# Minibinder variants against the MurR SIS domain

The target is the SIS domain of the HTH-type transcriptional regulator MurR from Shigella flexneri serotype 5b.

Target sequence: IIEVISKAPFIQITGLGGSALVGRDLSFKLMKIGYRVACEADTHVQATVSQALKKGDVQIAISYSGSKKEIVLCAEAARKQGATVIAITSLADSPLRRLAHFTLDTVSGETEWRSSSMSTRTAQNSVTDLLFVGLVQHQ

Starting binder sequence: DPDDESLENQFALFSEILENGDLSISIVVNMAMVFAEAAKSNSKFGKILKRLAKLILRRYYDELEENGDDEFIAFLYSILRSS

Predicted starting complex, target first:
Amino acid sequence: IIEVISKAPFIQITGLGGSALVGRDLSFKLMKIGYRVACEADTHVQATVSQALKKGDVQIAISYSGSKKEIVLCAEAARKQGATVIAITSLADSPLRRLAHFTLDTVSGETEWRSSSMSTRTAQNSVTDLLFVGLVQHQ
Amino acid sequence: DPDDESLENQFALFSEILENGDLSISIVVNMAMVFAEAAKSNSKFGKILKRLAKLILRRYYDELEENGDDEFIAFLYSILRSS
Repeated sequence: IIEVISKAPFIQITGLGGSALVGRDLSFKLMKIGYRVACEADTHVQATVSQALKKGDVQIAISYSGSKKEIVLCAEAARKQGATVIAITSLADSPLRRLAHFTLDTVSGETEWRSSSMSTRTAQNSVTDLLFVGLVQHQ
Repeated sequence: DPDDESLENQFALFSEILENGDLSISIVVNMAMVFAEAAKSNSKFGKILKRLAKLILRRYYDELEENGDDEFIAFLYSILRSS
């Protein structure tokens, strides 16, 4: 995963709602270490950028369910253009998971050992921060 | 199975990053949550979960104790005690 991202001429990050906030945080961190990154808030713009991807480019798609139509359509477009799709999603089977070349899994909600739940945004940020640290170390 | 390979790759990424530096507690807790959930439906991840628990206790015990994460510490020890 780190090797593929490190070689990408262009990175698109996709996500809706709270996942878009996670995506913007990651995009800023990646830009600070020299990556060429797009993270668009408007789903129409996200779809347009996805259709303009090329072989060697990477799309990082952030969707806990992996079933949001707008995100799935972006991943389909990225695949059609020959880009690599990396999904940040739940363990459950989903359209996004099936489209992705690589998956980074998240778990949110209550666990047997904690009385409080982990929010989806917290789980996603933990994974994007793991990815960011890995990319920093790779430099 | 693609999902199995992806989880093995995620553990390998986590392990490599820890070999070259430190990670925040939130990242470490999230990794434990992911593999604990995966092990419920696929027993092969139980071995990875044991390796993860050992690694977390070795590197993060003092920070977990200072933060008052006693339930998580107890969970990690329960993983190591399972056969």

Every structure and binding outcome here comes from computation rather than experiment.

## S26→R

Mutation S26→R gets a predicted binding call of improved, relative to the starting design. In binder helix 2, serine only grazes target S126. Arginine lies against target T122, hydrogen-bonds to S126 and forms a salt bridge with D129. Its length and positive charge appear to suit this polar, acidic patch. The variant becomes the current lead, and R26 is carried forward.

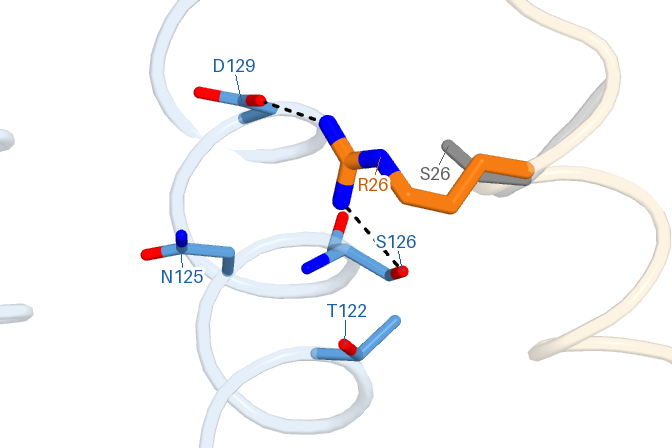
Close-up of S26→R, with the old side chain gray, the new one orange, and target T122, N125, S126 and D129 blue. The close-ups each come from a single predicted structure, whose polar contacts are dashed; the discussion ignores those that don't recur across predictions.

## S6→N + S24→P + M31→L

With S6→N + S24→P + M31→L, the binder's predicted hold on the target loosens sharply. In helix 1, N6 keeps serine's contact with target T103 but loses its hydrogen bond to D105. In helix 2, L31 gives up methionine's faint contact with target L130. Binder loop position 24 has no lasting target contact either way, though proline could constrain the backbone. A new backbone hydrogen bond between binder R26 and target S126 does not compensate. The three effects cannot be separated, and none of the mutations is kept.

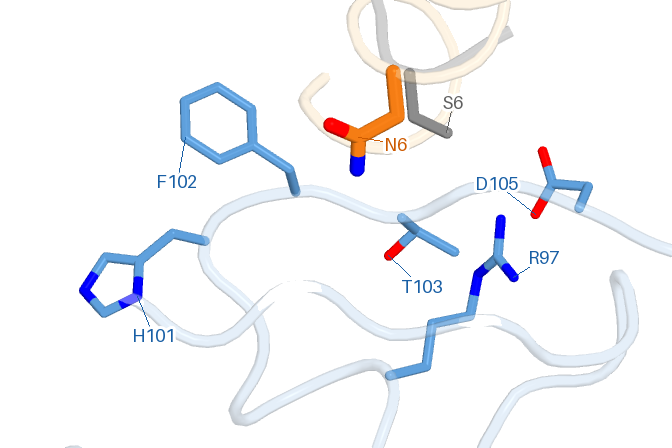
S6→N with target R97, H101, F102, T103 and D105.

## I27→A

Relative to the current lead, I27→A greatly weakens the predicted association. The helix 2 isoleucine rests against target S126, D129 and L130, whereas the alanine variant yields no reliable model of the complex. A lone methyl group probably leaves too much of this helical surface uncovered. I27 stays.

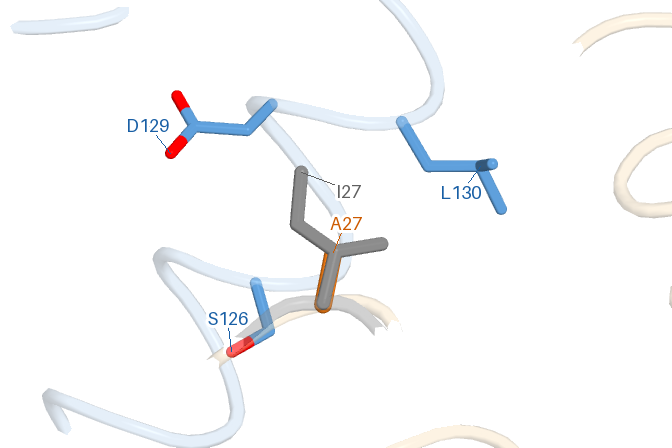
I27→A with target S126, D129 and L130.

## I27→L

Once I27→L is in the sequence, affinity is expected to be much lower. Leucine matches isoleucine in size and hydrophobicity, yet the binder can no longer be placed with confidence. Together with the alanine result, this suggests that the site formed by target S126, D129 and L130 needs isoleucine's shape, branched close to the backbone, as well as its bulk. The current lead stands.

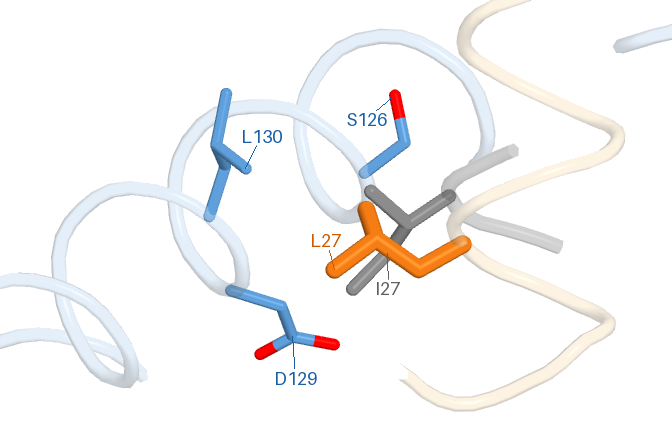
I27→L beside target S126, D129 and L130.

## Q10→V + D22→L + E71→S

Q10→V + D22→L + E71→S is predicted to make a far looser binder than the current lead. Q10, in helix 1, lies along target L104 and D105 and hydrogen-bonds to the D105 backbone, a bond that valine's side chain cannot make. Binder loop residue D22 brushes target V133, and E71 in helix 4 leans on target W113. The variant has no dependable bound structure, and any of these changes could be responsible. All are dropped.

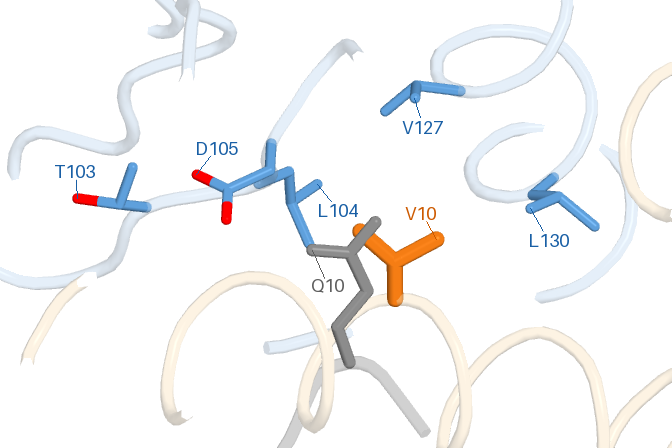
Q10→V with target T103, L104, D105, V127 and L130.

## V29→M + N30→Y + F75→Y

For V29→M + N30→Y + F75→Y, the computed binding call is strongly weakened. In the current lead, V29 of helix 2 and F75 of helix 4 both touch target W113, while binder N30 meets target M118 and S126. Every replacement is larger, so crowding is plausible, but the modelled complex is too uncertain to locate a clash. The set is discarded.

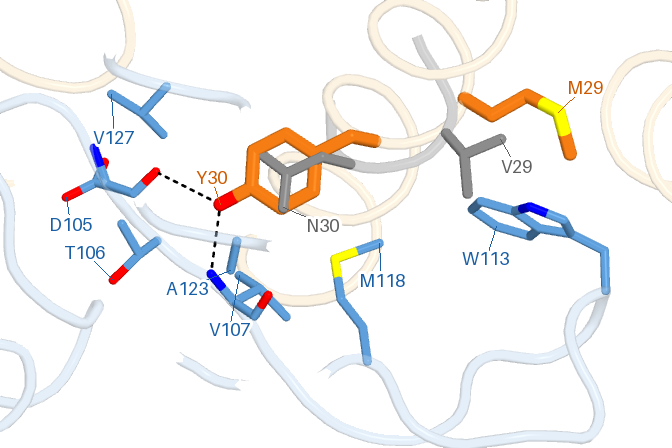
N30→Y and V29→M with target residues including V107, W113, M118 and A123.

## L7→F + Q10→R + V29→H

With L7→F + Q10→R + V29→H, the modelled hold on the target becomes much looser. The mutations enlarge a helix 1 leucine touching target L91 and D105, put a charge in place of the glutamine bonded to the D105 backbone, and bring a polar ring to the position beside target W113. No trustworthy binding arrangement emerges. Both variants that replace Q10 fare badly, but neither changes it alone. The current lead is retained.

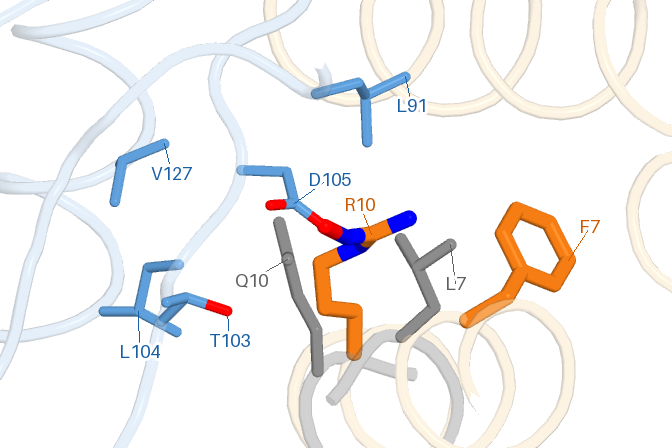
Q10→R and L7→F with target L91, T103, L104, D105 and V127.

## E37→S

Relative to the current lead, E37→S leaves the predicted association about the same. The helix 2 glutamate touches target L91 and V107, and serine keeps only V107. Binder K40 meanwhile settles against target E112. Both of glutamate's neighbors are nonpolar, so its charge probably contributes little here. The mutation is not adopted.

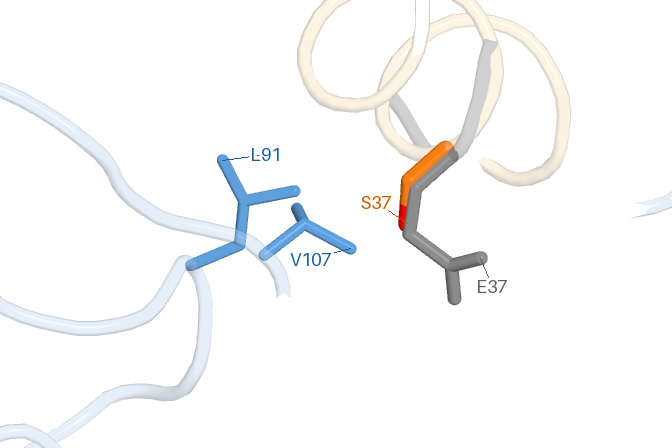
E37→S with target L91 and V107.

## M33→A

Once M33→A is present, predicted affinity is lower. From helix 2, methionine reaches target loop residues V107, T111, W113 and M118, while alanine reaches only W113. Binder N30 gains a hydrogen bond to target S126 and binder A32 meets W113, but binder I17 and I27 lose contact with target Q137 and S126, respectively. A long, flexible, nonpolar side chain seems to fill the space along this loop better. M33 stays.

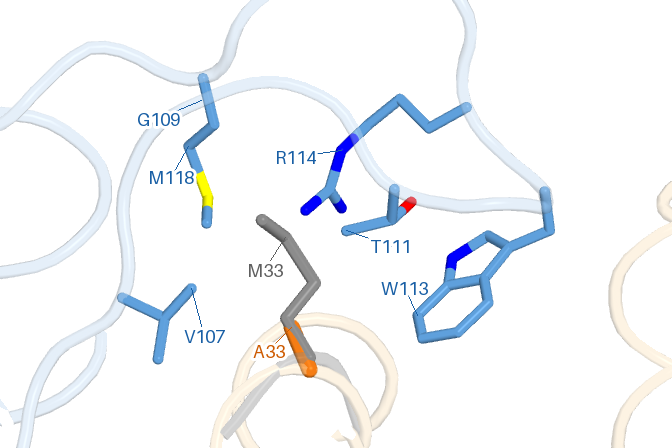
M33→A with target V107, G109, T111, W113, R114 and M118.

## F14→V

F14→V likely makes a looser binder than the current lead in the model. In helix 1, valine actually makes firmer contact with target L130 than phenylalanine does. Binder A38 and K40 gain contacts with target L91 and E112, respectively, while binder L7 leaves L91. These shifts do not clearly explain the decline; the ring may help support the binder's own fold. F14 is kept.

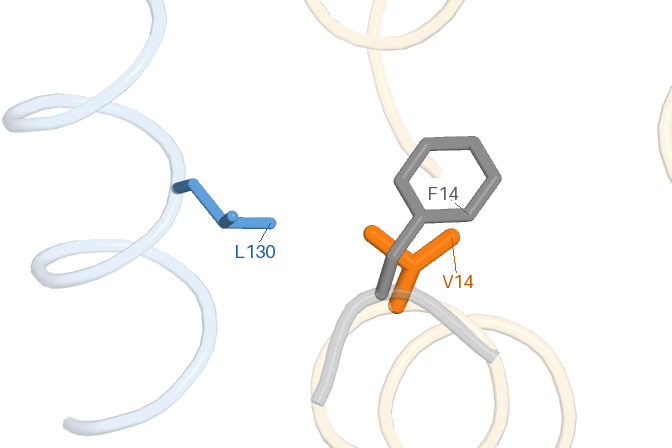
F14→V with target L130.

## R26→K + I27→M + K40→L

The predicted binding call for R26→K + I27→M + K40→L is greatly weakened. All three sit in helix 2. Lysine keeps the charge that pairs with target D129 but has fewer hydrogen-bonding options than arginine, methionine lacks isoleucine's branch beside target L130, and leucine removes a positive charge near target E112. No credible complex results. Replacing I27 could be enough, given the earlier variants, but its share is unknown. None is carried forward.

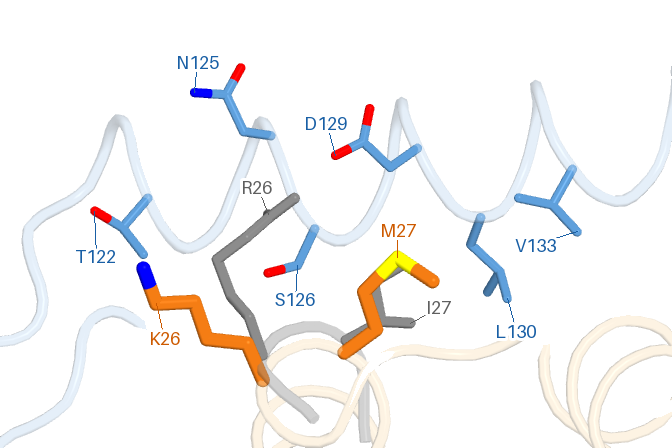
I27→M and R26→K with target T122, N125, S126, D129, L130 and V133.

## L7→K

With L7→K, the predicted hold on the target loosens drastically. Leucine in helix 1 touches target L91 and D105, and with lysine the binding position becomes uncertain. A charged tip may be poorly suited to nonpolar L91 despite the nearby aspartate, or it may disturb packing within the binder. L7 remains.

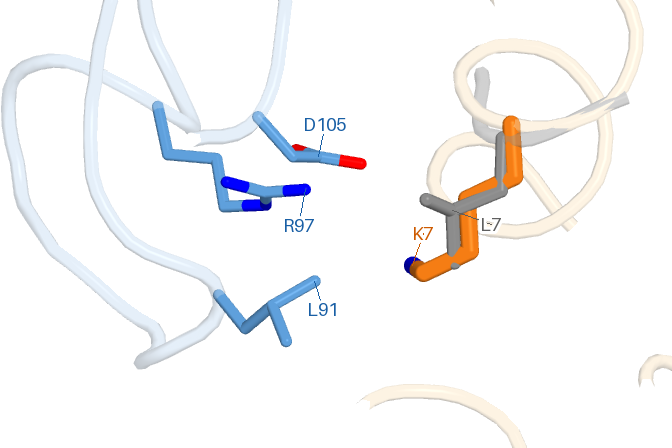
L7→K with target L91, R97 and D105.

## F75→W

Relative to the current lead, F75→W does not appreciably alter the predicted association. Either ring lies against target W113 from helix 4, and the larger one finds no new partner. Extra aromatic surface seems to be tolerated without benefit, so the current lead keeps F75.

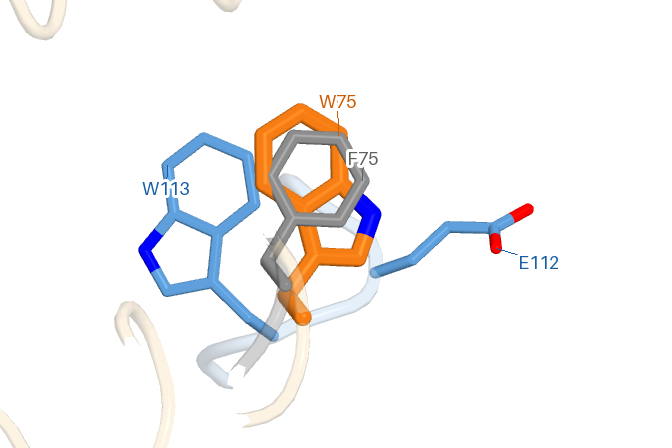
F75→W with target E112 and W113.

## A38→S

Once A38→S is in the sequence, computed affinity is far lower. Alanine and serine at this helix 2 position both just skim target L91. Binder L7 loses its L91 contact, and binder K40 gains one with target E112. Such small shifts do not account for so large a drop, though a hydroxyl may be unwelcome in nonpolar surroundings, and serine favors helices less than alanine does. A38 stays.

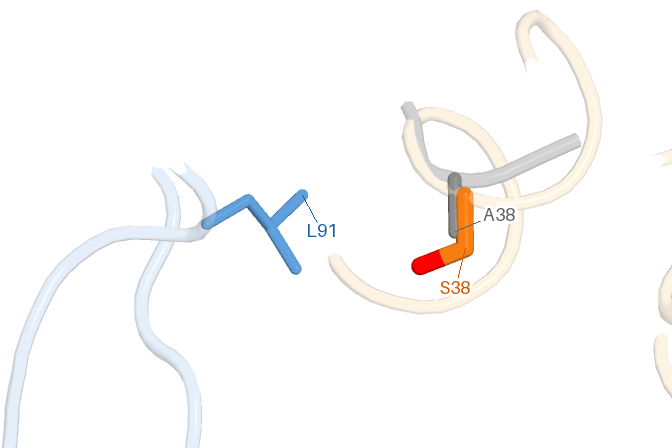
A38→S with target L91.

## N30→A + S41→R + F75→V

N30→A + S41→R + F75→V is predicted to make a tighter binder than the current lead. In helix 2, S41 has no persistent target contact, whereas R41 lies against target L91 and hydrogen-bonds to its backbone. Binder A30 keeps target M118 but lets go of S126, and V75 in helix 4 still meets target W113. Binder A36 and I79 also reach W113, while binder M33 loses target T111.

The arginine's new reach is an appealing explanation, as is a closer approach allowed by two smaller side chains, but no mutation is tested alone. All three enter the current lead.

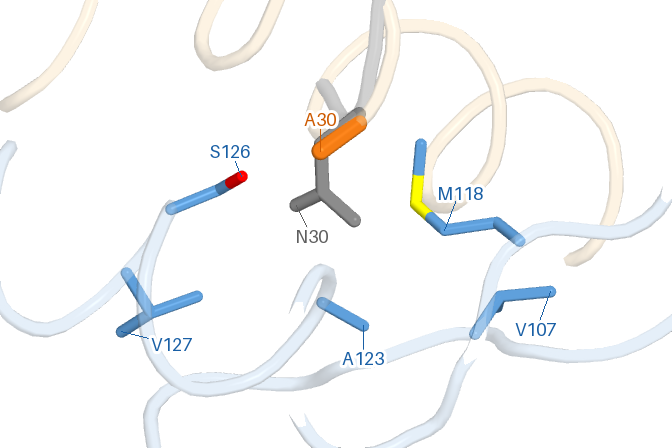
N30→A with target V107, M118, A123, S126 and V127.

## A36→V

Mutation A36→V draws a predicted binding call of improved. The helix 2 valine has less contact with target W113 than alanine has, and binder I79 loses W113 too. Elsewhere, binder L13 gains target L130 and binder M33 regains T111, while binder L7 leaves L91 and D105. The local contacts do not explain the gain, which may come from a small reseating of the helices. V36 is carried forward in the current lead.

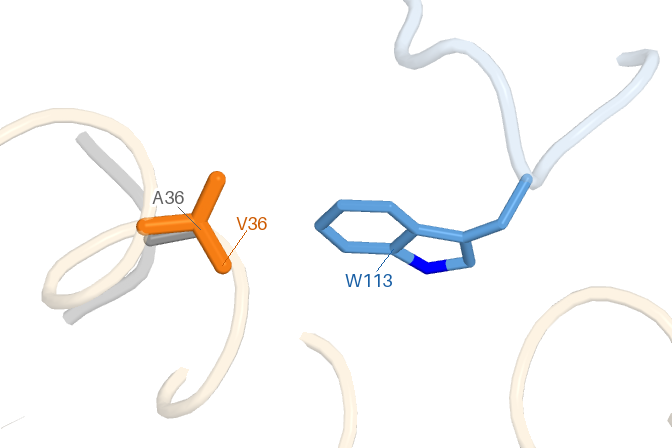
A36→V with target W113.

## E71→G

With E71→G, the expected hold on the target loosens severely. Glutamate in helix 4 rests against target W113, and the glycine variant gives no well-defined complex. Glycine removes that side chain and tends to destabilize helices, so both effects may matter. The earlier serine replacement also shortens this residue, though alongside other mutations. E71 is retained.

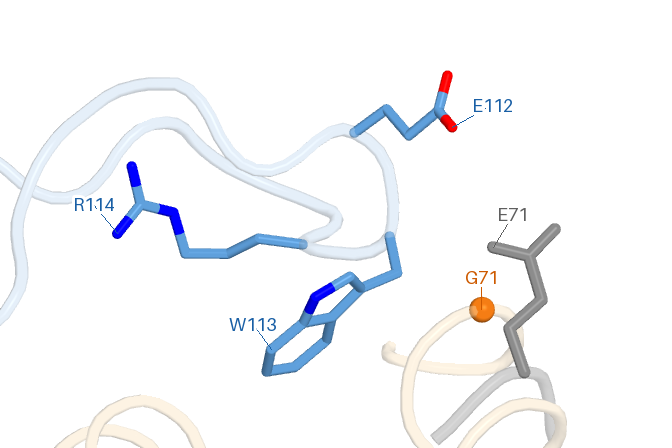
E71→G with target E112, W113 and R114.

## N9→I

Relative to the current lead, N9→I weakens the modelled association. Asparagine in helix 1 only grazes target F102, whereas isoleucine sits against both I1 and F102 of the target. Binder R26 also adds a hydrogen bond to target N125. The contacts leave the decline unexplained and show that a larger footprint need not rank higher. N9 stays.

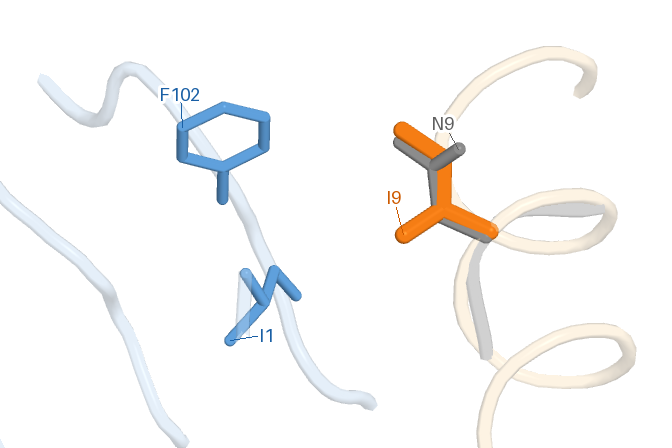
N9→I with target I1 and F102.

## N20→T

Once N20→T is introduced, predicted affinity is lower. Threonine keeps this helix 1 position against target Q137 and adds a hydrogen bond to it, as does binder D22. Binder F14 and M31 gain contact with target L130. However, binder I17 loses both its packing and its backbone hydrogen bond with Q137, and binder A30 loses target M118. The new interactions appear to be a poor trade for the old ones, and N20 is kept.

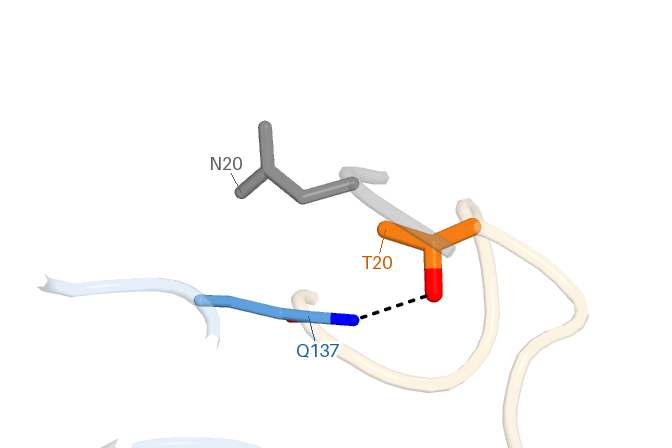
N20→T with target Q137.

## The resulting design

The best design overall carries S26→R + N30→A + A36→V + S41→R + F75→V. It is predicted to bind far better than the starting design, and its interface is modelled with confidence.

Final binder sequence: DPDDESLENQFALFSEILENGDLSIRIVVAMAMVFVEAAKRNSKFGKILKRLAKLILRRYYDELEENGDDEFIAVLYSILRSS

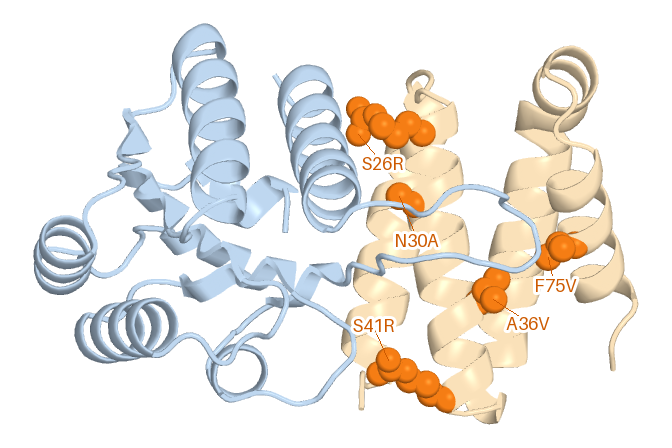
The whole final complex, with the target pale blue, the binder pale orange, and side chains that differ from the start as orange spheres.

## What this target wants from a binder

Along the target helix spanning T122 to Q137, the predictions favor arginine at binder position 26, paired with target S126 and D129, and isoleucine at 27, where even leucine fares badly. Binder L13, I17 and L23 add nonpolar cover over target L130. They also favor keeping N20, which leaves intact the hydrogen bond between the binder's I17 backbone and target Q137.

At the target's V107 to M118 loop, the models favor a long nonpolar side chain such as methionine at binder position 33. Binder E71, F72 and V75 surround target W113, and binder K40 pairs with target E112. A large ring at 75 seems unnecessary, while valine at 36 helps, apparently indirectly. Alanine at 30 is supported only as part of a combination.

Near target L91 and D105, the best model uses hydrogen bonds from binder S6 and Q10 to D105, nonpolar contact from V34, and the long side chain of R41 against L91. Evidence for positions 6, 10 and 41 comes only from combined mutations, and position 37 tolerates serine.

The predictions argue against lysine at binder position 7, serine at 38, glycine at 71, and shrinking F14, I27 or M33, even though some of these positions have little direct target contact. They also caution against adding contacts for their own sake, since N9→I and N20→T both gain local interactions yet are predicted to bind less well.